Biochemist: What is the target, and where does the binder sit?

Structural biologist: It is an EF-hand domain-containing protein from Protostomia. The binder, a nanobody, is modelled against a largely helical patch near the N-terminus and an adjoining loop. Every structure and outcome here is computed, with no experimental confirmation.

Biochemist: The target sequence is: MAKYFNESDIDEFHDCFFLFARDKGVTSTEELTIIMRSLGFSPTSTEIAGYFHEFKKDGKVDFASFLELMHQHAQKEKCQQEIVAAFQAHDRSGNGTVPTSELHHILCKFGEKLSSAEVDRLFQEAGIQAKGSVRYEDILRVLLTPIPDY

The starting nanobody is: QVQLQESGGGLVQAGGSLRLSCTTSGFTSSIRVVSWFRQAPGEEREFVGAILVKSDLTYYADSVKGRFTISRDNAKNTFYLQMNSLKTEDTAVYYCAARERSGLNSDYEENYDYWGQGTQVTVSS

The two are predicted to dock like this:
Amino acid sequence: MAKYFNESDIDEFHDCFFLFARDKGVTSTEELTIIMRSLGFSPTSTEIAGYFHEFKKDGKVDFASFLELMHQHAQKEKCQQEIVAAFQAHDRSGNGTVPTSELHHILCKFGEKLSSAEVDRLFQEAGIQAKGSVRYEDILRVLLTPIPDY
Amino acid sequence: QVQLQESGGGLVQAGGSLRLSCTTSGFTSSIRVVSWFRQAPGEEREFVGAILVKSDLTYYADSVKGRFTISRDNAKNTFYLQMNSLKTEDTAVYYCAARERSGLNSDYEENYDYWGQGTQVTVSS
């Protein structure tokens, strides 16, 4: 089990969840969107749809399931923020690029901490050369694109 | 303890506006939700709307949605109910209520720990 939210976070989730979901639970993607964005998270429409289908029981998401959903999503947003911060820290010229020699290490160490094989596949997908510098906006675009099911 | 006092009630013509105030005092730092309820003559007390103190998120009963707005000022000791486009059906004693507990449905009066004495609002045709 990954790290739990602190008590203050859970209380905020409680207050917001029950403000909108009342006694019925979360019964639509629109309600789930409102609750998550009101709590300061930025799920995409695709993520919301996935979360609702994954965590609903009998057509609704109850608070216990919502906590599990929030844990999964908050870790994803934290990982994305960590990788962006790592790119920015390694962009010494401020031009939106990182050296290719450092990129492999950054992707393996920060955020979701991709395996070496996953990074190699990403490099092939994005057309990244072994030497030089790469615009990390291009890397972020590939990371945020849904991976085809094989 | 927490004390609540409503003010701003009175007589107003249909279509008019009125702003109620709920002044909080005492040990208010633990209040999580403030809500407004109302009670018309011969009826049970009904939920009007709620505000989450930390986030300012609001929720309204269907009967007042779009016409009433809950807010608070910079002092954070006073909560407001702005009532616009008033109807004779809005005639009632209006109460503010507060709770410290989390994870409770805001619609139910039994979920609130502190109550004001109420202020009369009368909407004439």

Numbering is sequential along each chain, and each step is compared with the baseline, the best design so far. In the binder's CDR3, N105 and Y108 both hydrogen-bond to target D23. Would N105->D + Y108->E bind better or worse?

Structural biologist: Worse, by prediction, with no reliable placement. Two new carboxylates probably repel D23.

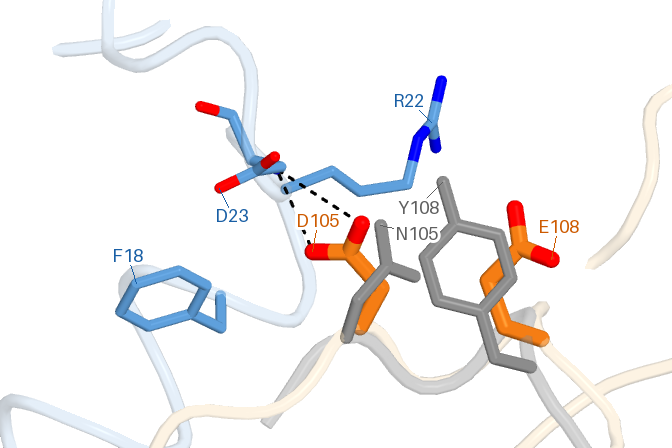
N105->D + Y108->E near target R22 and D23, with old side chains gray, new ones orange and target residues blue. Only one of the repeated predictions is pictured each time, with dashes for its possible hydrogen bonds; the text goes by what most predictions agree on, which may be fewer bonds.

Biochemist: Binder R32, in CDR1, forms a salt bridge with target D15, and both it and CDR3's S102 hydrogen-bond to target D11. Does R32->T + S102->G help, hurt or do neither?

Structural biologist: It hurts predicted binding badly. No clear pose emerges, but the shorter residues presumably cannot reach those aspartates.

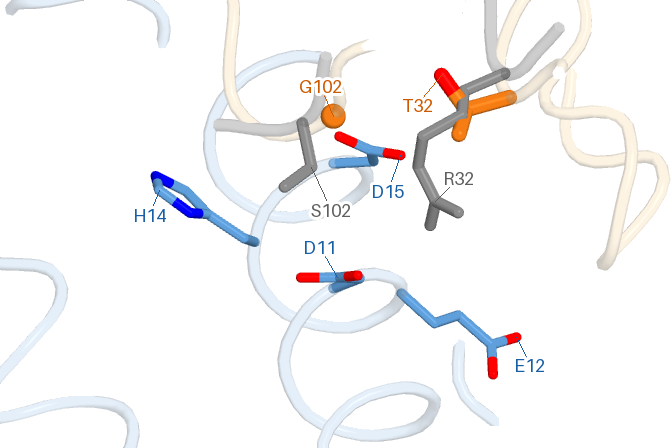
R32->T + S102->G near target D11 and D15.

Biochemist: Binder Y59, in CDR2, lies against target L19 and hydrogen-bonds to R22, which also pairs with binder D107. What would you expect from Y59->K + D107->P?

Structural biologist: Expect much weaker binding, with the pose unresolved. Adding a positive charge beside R22 while removing its acidic partner is probably costly, and proline may distort CDR3.

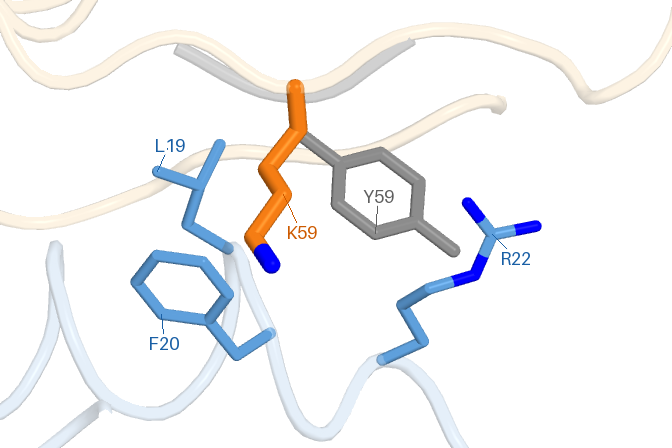
Y59->K overlaid on the baseline pose, near target L19, F20 and R22.

Biochemist: Binder G103 grazes target H14, D15 and F18, while Y108 bonds to D23. Can G103->L + Y108->I out-bind the baseline?

Structural biologist: No, it is predicted to fall far short, and its placement is uncertain. Leucine may crowd the helix, and isoleucine lacks tyrosine's hydroxyl.

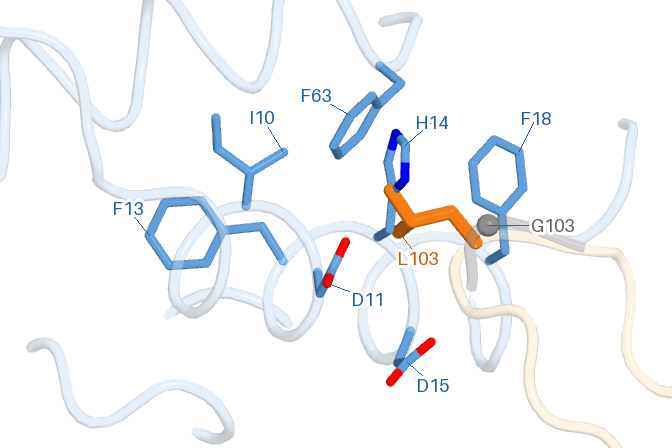
G103->L overlaid on the baseline pose, near target H14, D15 and F18.

Biochemist: Binder L52, in CDR2, rests on target D15, C16 and L19, and Y59 on L19 and R22. Is L52->N + Y59->H a poorer binder?

Structural biologist: Yes, far poorer as modelled, without a dependable pose. Asparagine likely suits that partly hydrophobic surface badly, though either substitution could be responsible.

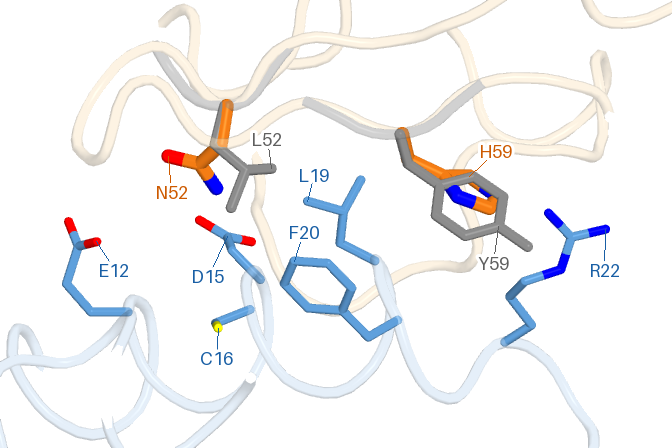
L52->N + Y59->H overlaid on the baseline pose, near target C16, L19 and R22.

Biochemist: L104, in the binder's CDR3, only brushes target F18. Would L104->I bind better or worse?

Structural biologist: Worse, in the prediction, and the pose becomes uncertain. So faint a contact does not explain the loss.

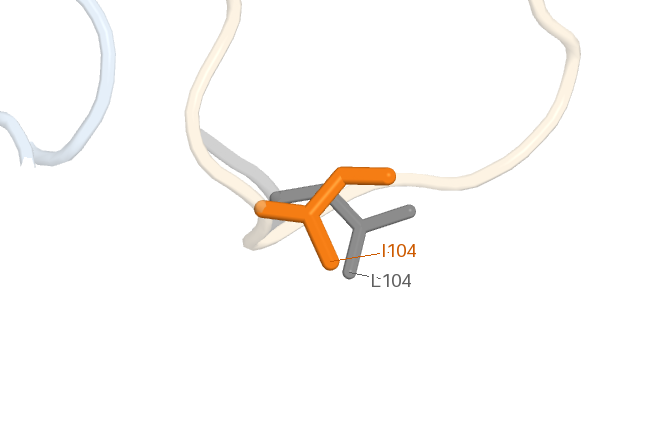
L104->I, with no target residue close enough to draw.

Biochemist: Binder D107 forms that salt bridge with target R22. How do you rate D107->E?

Structural biologist: It hurts computed binding severely, leaving no trustworthy pose. The charge is unchanged, so the extra methylene may spoil the bridge's geometry or the loop's shape.

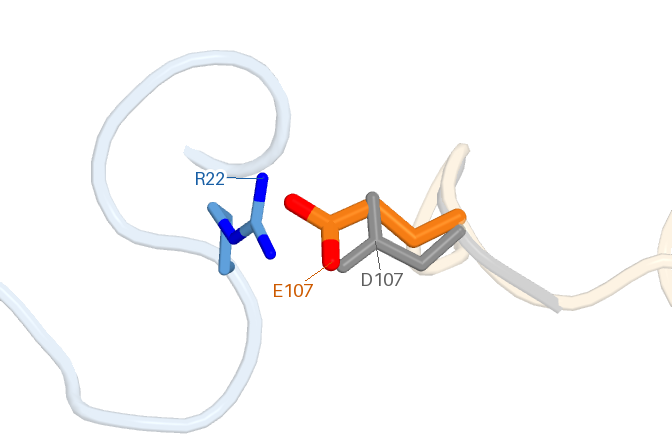
D107->E overlaid on the baseline pose, near target R22.

Biochemist: S106, also in CDR3, just skims target L19. What should I expect from S106->V?

Structural biologist: Much weaker predicted binding, with no settled placement. The contacts offer little explanation, although branched valine might strain the loop.

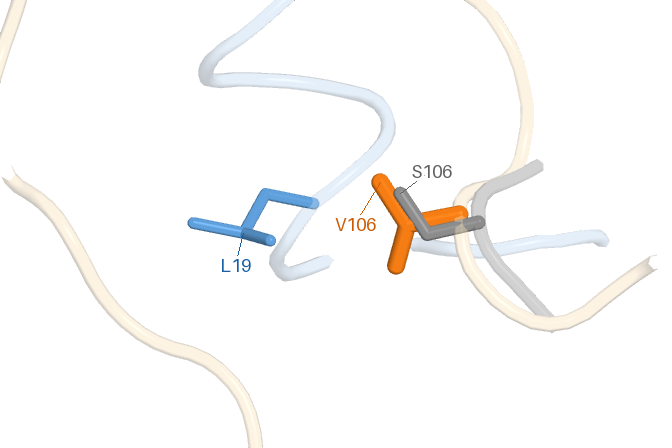
S106->V overlaid on the baseline pose, near target L19.

Biochemist: Binder S102 hydrogen-bonds to target D11. Can S102->D beat the baseline?

Structural biologist: No, its modelled binding falls far short, and the pose is unclear. Replacing a hydroxyl with a carboxylate beside D11 probably creates repulsion.

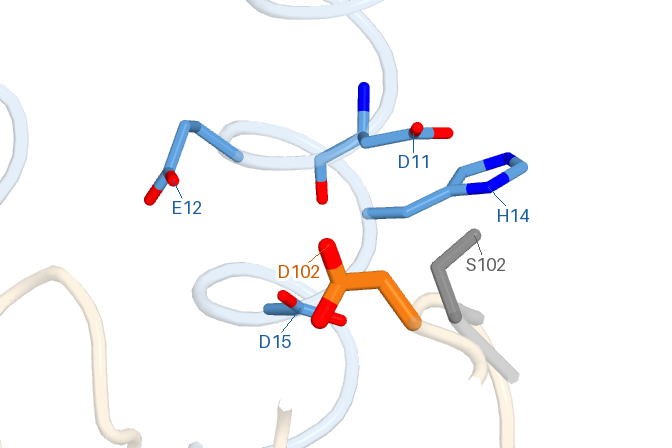
S102->D overlaid on the baseline pose, near target D11 and D15.

Biochemist: Binder K54, in CDR2, lies along target E12 and forms a salt bridge with it. Is K54->Y a poorer binder?

Structural biologist: Yes, it is predicted to be much poorer and cannot be placed reliably. A rigid, neutral ring seems a bad substitute for flexible, positive lysine here.

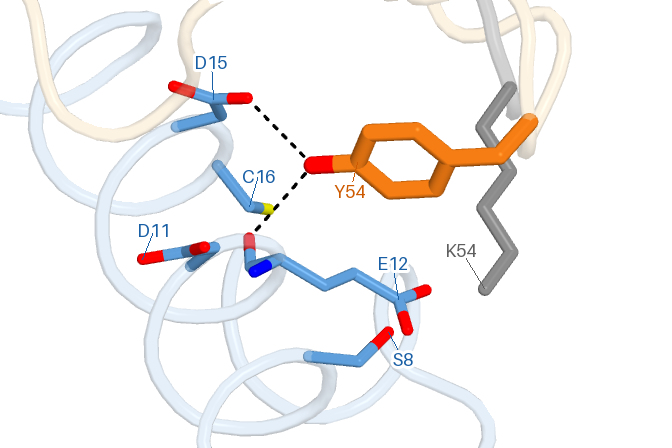
K54->Y near target S8, D11 and E12.

Biochemist: Binder L57, also in CDR2, leans on target S38. Would L57->I bind better or worse?

Structural biologist: Better, by prediction, so it becomes the baseline. I57 keeps S38 and adds target C16 and F20, suggesting that its branching fits this hydrophobic patch more closely. Binder S55 gains a hydrogen bond to target E12, and the G103 backbone gains one to D15, although K54 loses its salt bridge.

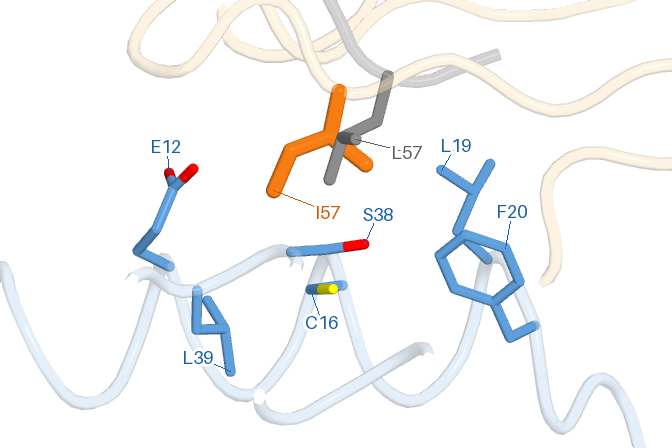
L57->I near target C16, F20 and S38.

Biochemist: With I57 in place, binder L52 still covers target D15, C16 and L19. Does L52->H help, hurt or change nothing?

Structural biologist: It hurts greatly in the model, giving no convincing pose. Like the earlier asparagine, histidine brings polarity where an aliphatic side chain seems preferred.

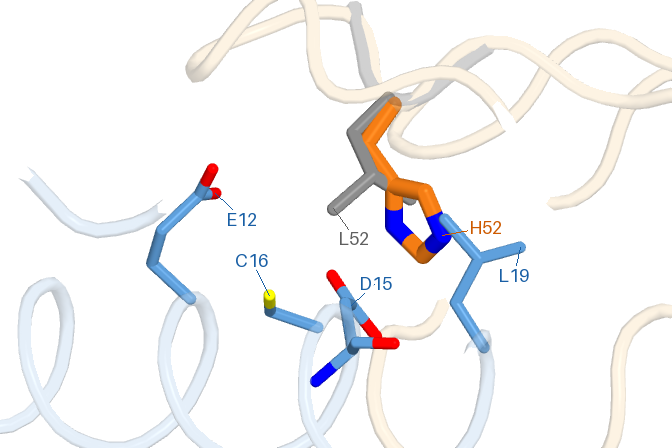
L52->H overlaid on the baseline pose, near target D15, C16 and L19.

Biochemist: Binder S55 and N105 hydrogen-bond to target E12 and D23, respectively. What would you expect from S55->L + N105->V?

Structural biologist: Expect far weaker binding, with uncertain placement. Neither new side chain can hydrogen-bond, which probably leaves both acids less well partnered.

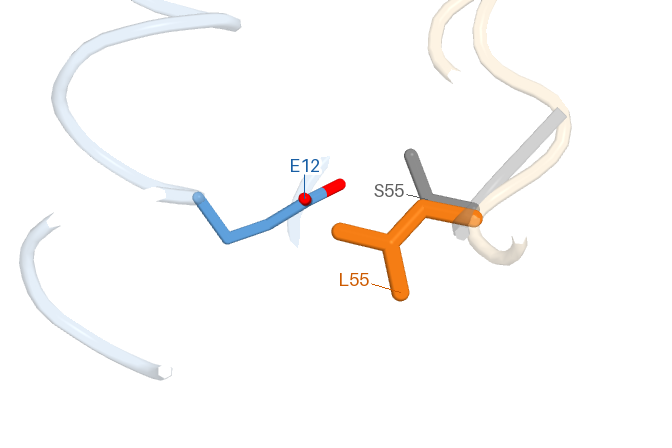
S55->L overlaid on the baseline pose, near target E12.

Biochemist: Given binder S55's bond to target E12 and S106's light contact with L19, can S55->I + S106->D out-bind the baseline?

Structural biologist: No, it is predicted to trail badly, with no firm pose. Losing the S55 hydroxyl may matter, as may putting a charge beside L19.

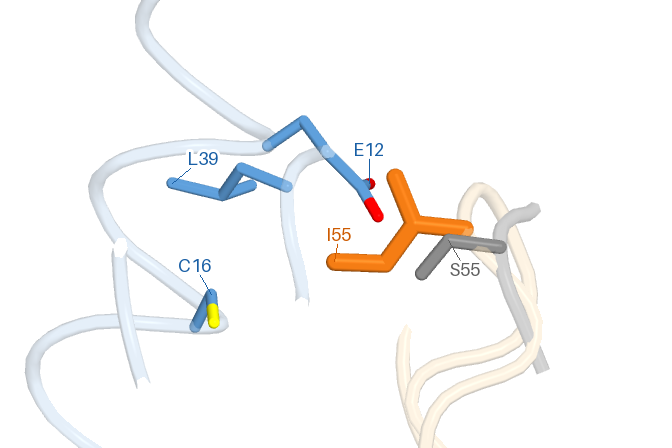
S55->I overlaid on the baseline pose, near target E12, C16 and L39.

Biochemist: Binder I57 contacts target C16, F20 and S38, and Y108 bonds to D23. Is I57->L + Y108->R a poorer binder?

Structural biologist: Yes, poorer as computed. R108 forms a salt bridge with D23 and K54 regains its own, but L57 misses F20, and the S55 and G103 hydrogen bonds vanish. Undoing the isoleucine's fit may outweigh the added charge pairs, though arginine's own effect is not isolated.

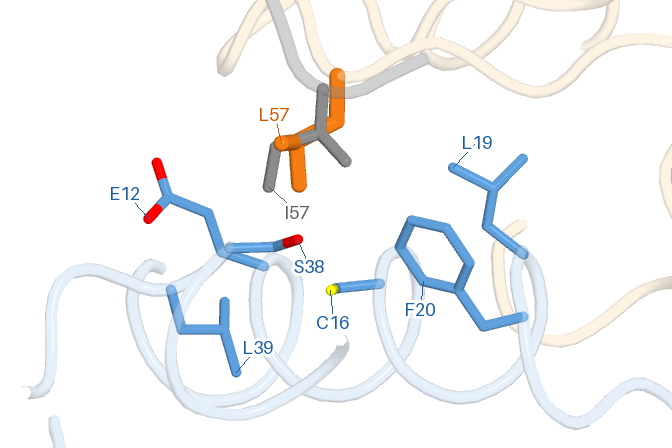
I57->L near target C16, F20 and S38.

Biochemist: The backbone of binder G103 bonds to target D15, and Y108 to D23. Would G103->Y + Y108->F bind better or worse?

Structural biologist: Far worse, the prediction says, with the pose undetermined. There is probably no room for a ring at 103, and phenylalanine has no hydroxyl to offer D23.

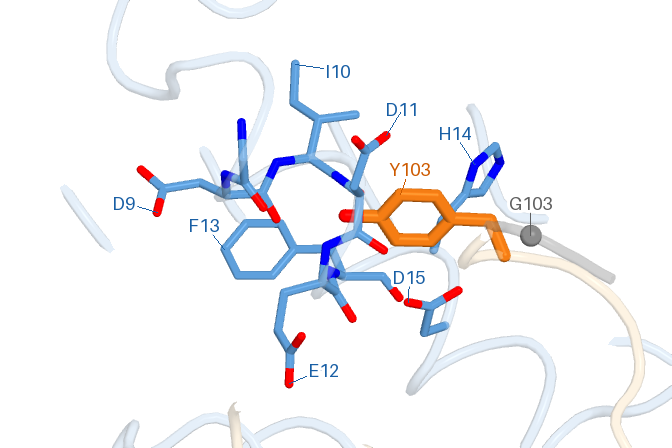
G103->Y overlaid on the baseline pose, near target D11, H14 and D15.

Biochemist: Binder L104 still makes only glancing contact with target F18. How do you rate L104->Y?

Structural biologist: It hurts predicted binding. Tyrosine hardly engages F18 either, and the binder's S55 and G103 hydrogen bonds disappear, perhaps because the larger ring shifts how the nanobody sits.

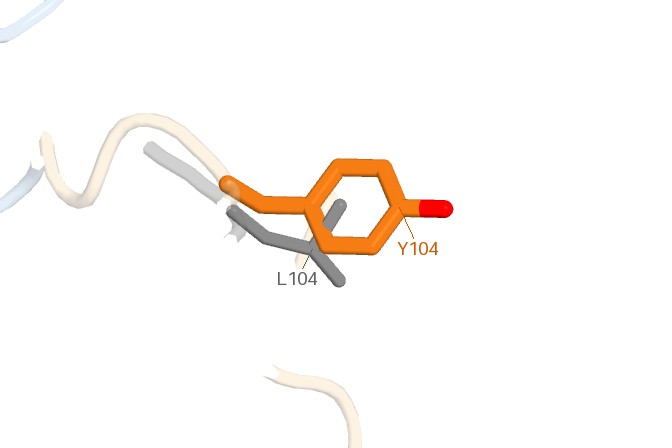
L104->Y, with no target residue close enough to draw.

Biochemist: Binder Y59 touches target L19, F20 and R22, hydrogen-bonding to the arginine, while L104 grazes F18. What would you expect from Y59->D + L104->I?

Structural biologist: Expect stronger binding, and both substitutions are carried forward. D59 keeps L19 and F20 and forms a salt bridge with R22, while I104 merely skims D15 and F18. The binder's Y60 backbone now bonds to R22, and its R99 pairs with D15. Charge matching at 59 is the likelier cause, since L104->I alone hurts in the starting design, but D59 is never tested separately.

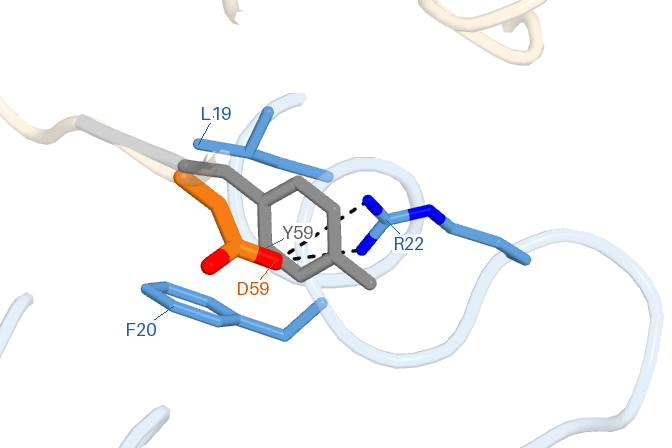
Y59->D near target L19, F20 and R22.

Biochemist: Which design is best overall?

Structural biologist: The one with L57->I + Y59->D + L104->I. It is predicted to bind far better than the start, with moderate confidence in its interface. Its sequence is: QVQLQESGGGLVQAGGSLRLSCTTSGFTSSIRVVSWFRQAPGEEREFVGAILVKSDITDYADSVKGRFTISRDNAKNTFYLQMNSLKTEDTAVYYCAARERSGINSDYEENYDYWGQGTQVTVSS

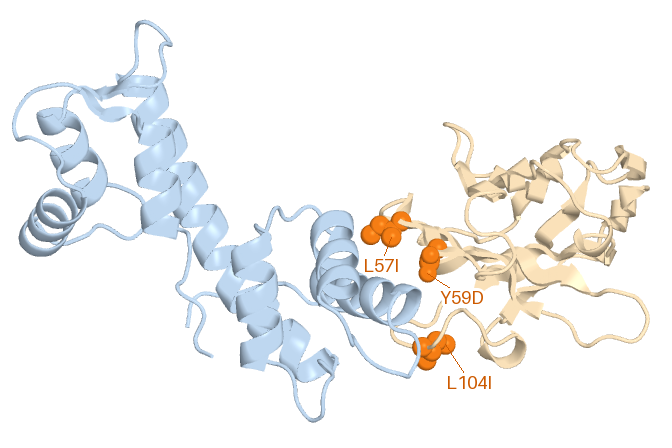
The final complex, with the target pale blue, the binder pale orange and side chains that differ from the start as orange spheres.

Biochemist: So what does this target want from a binder?

Structural biologist: The predictions favor an aliphatic center ringed by matched polar groups. Binder L52 and I57 together cover target C16, L19 and F20. The target's acidic D11, E12 and D15 suit the binder's positive R32, K54 and R99 and small, polar S55 and S102. Target R22 takes aspartates at binder positions 59 and 107, and D23 takes hydrogen-bond donors at 105 and 108.

They disfavor acids facing acids, polar residues at 52, tyrosine at 54 or 104, valine at 106 and even glutamate at 107. Bulk at G103 and hydrophobic replacements for the hydrogen-bonding residues also look costly, though that evidence comes only from paired substitutions.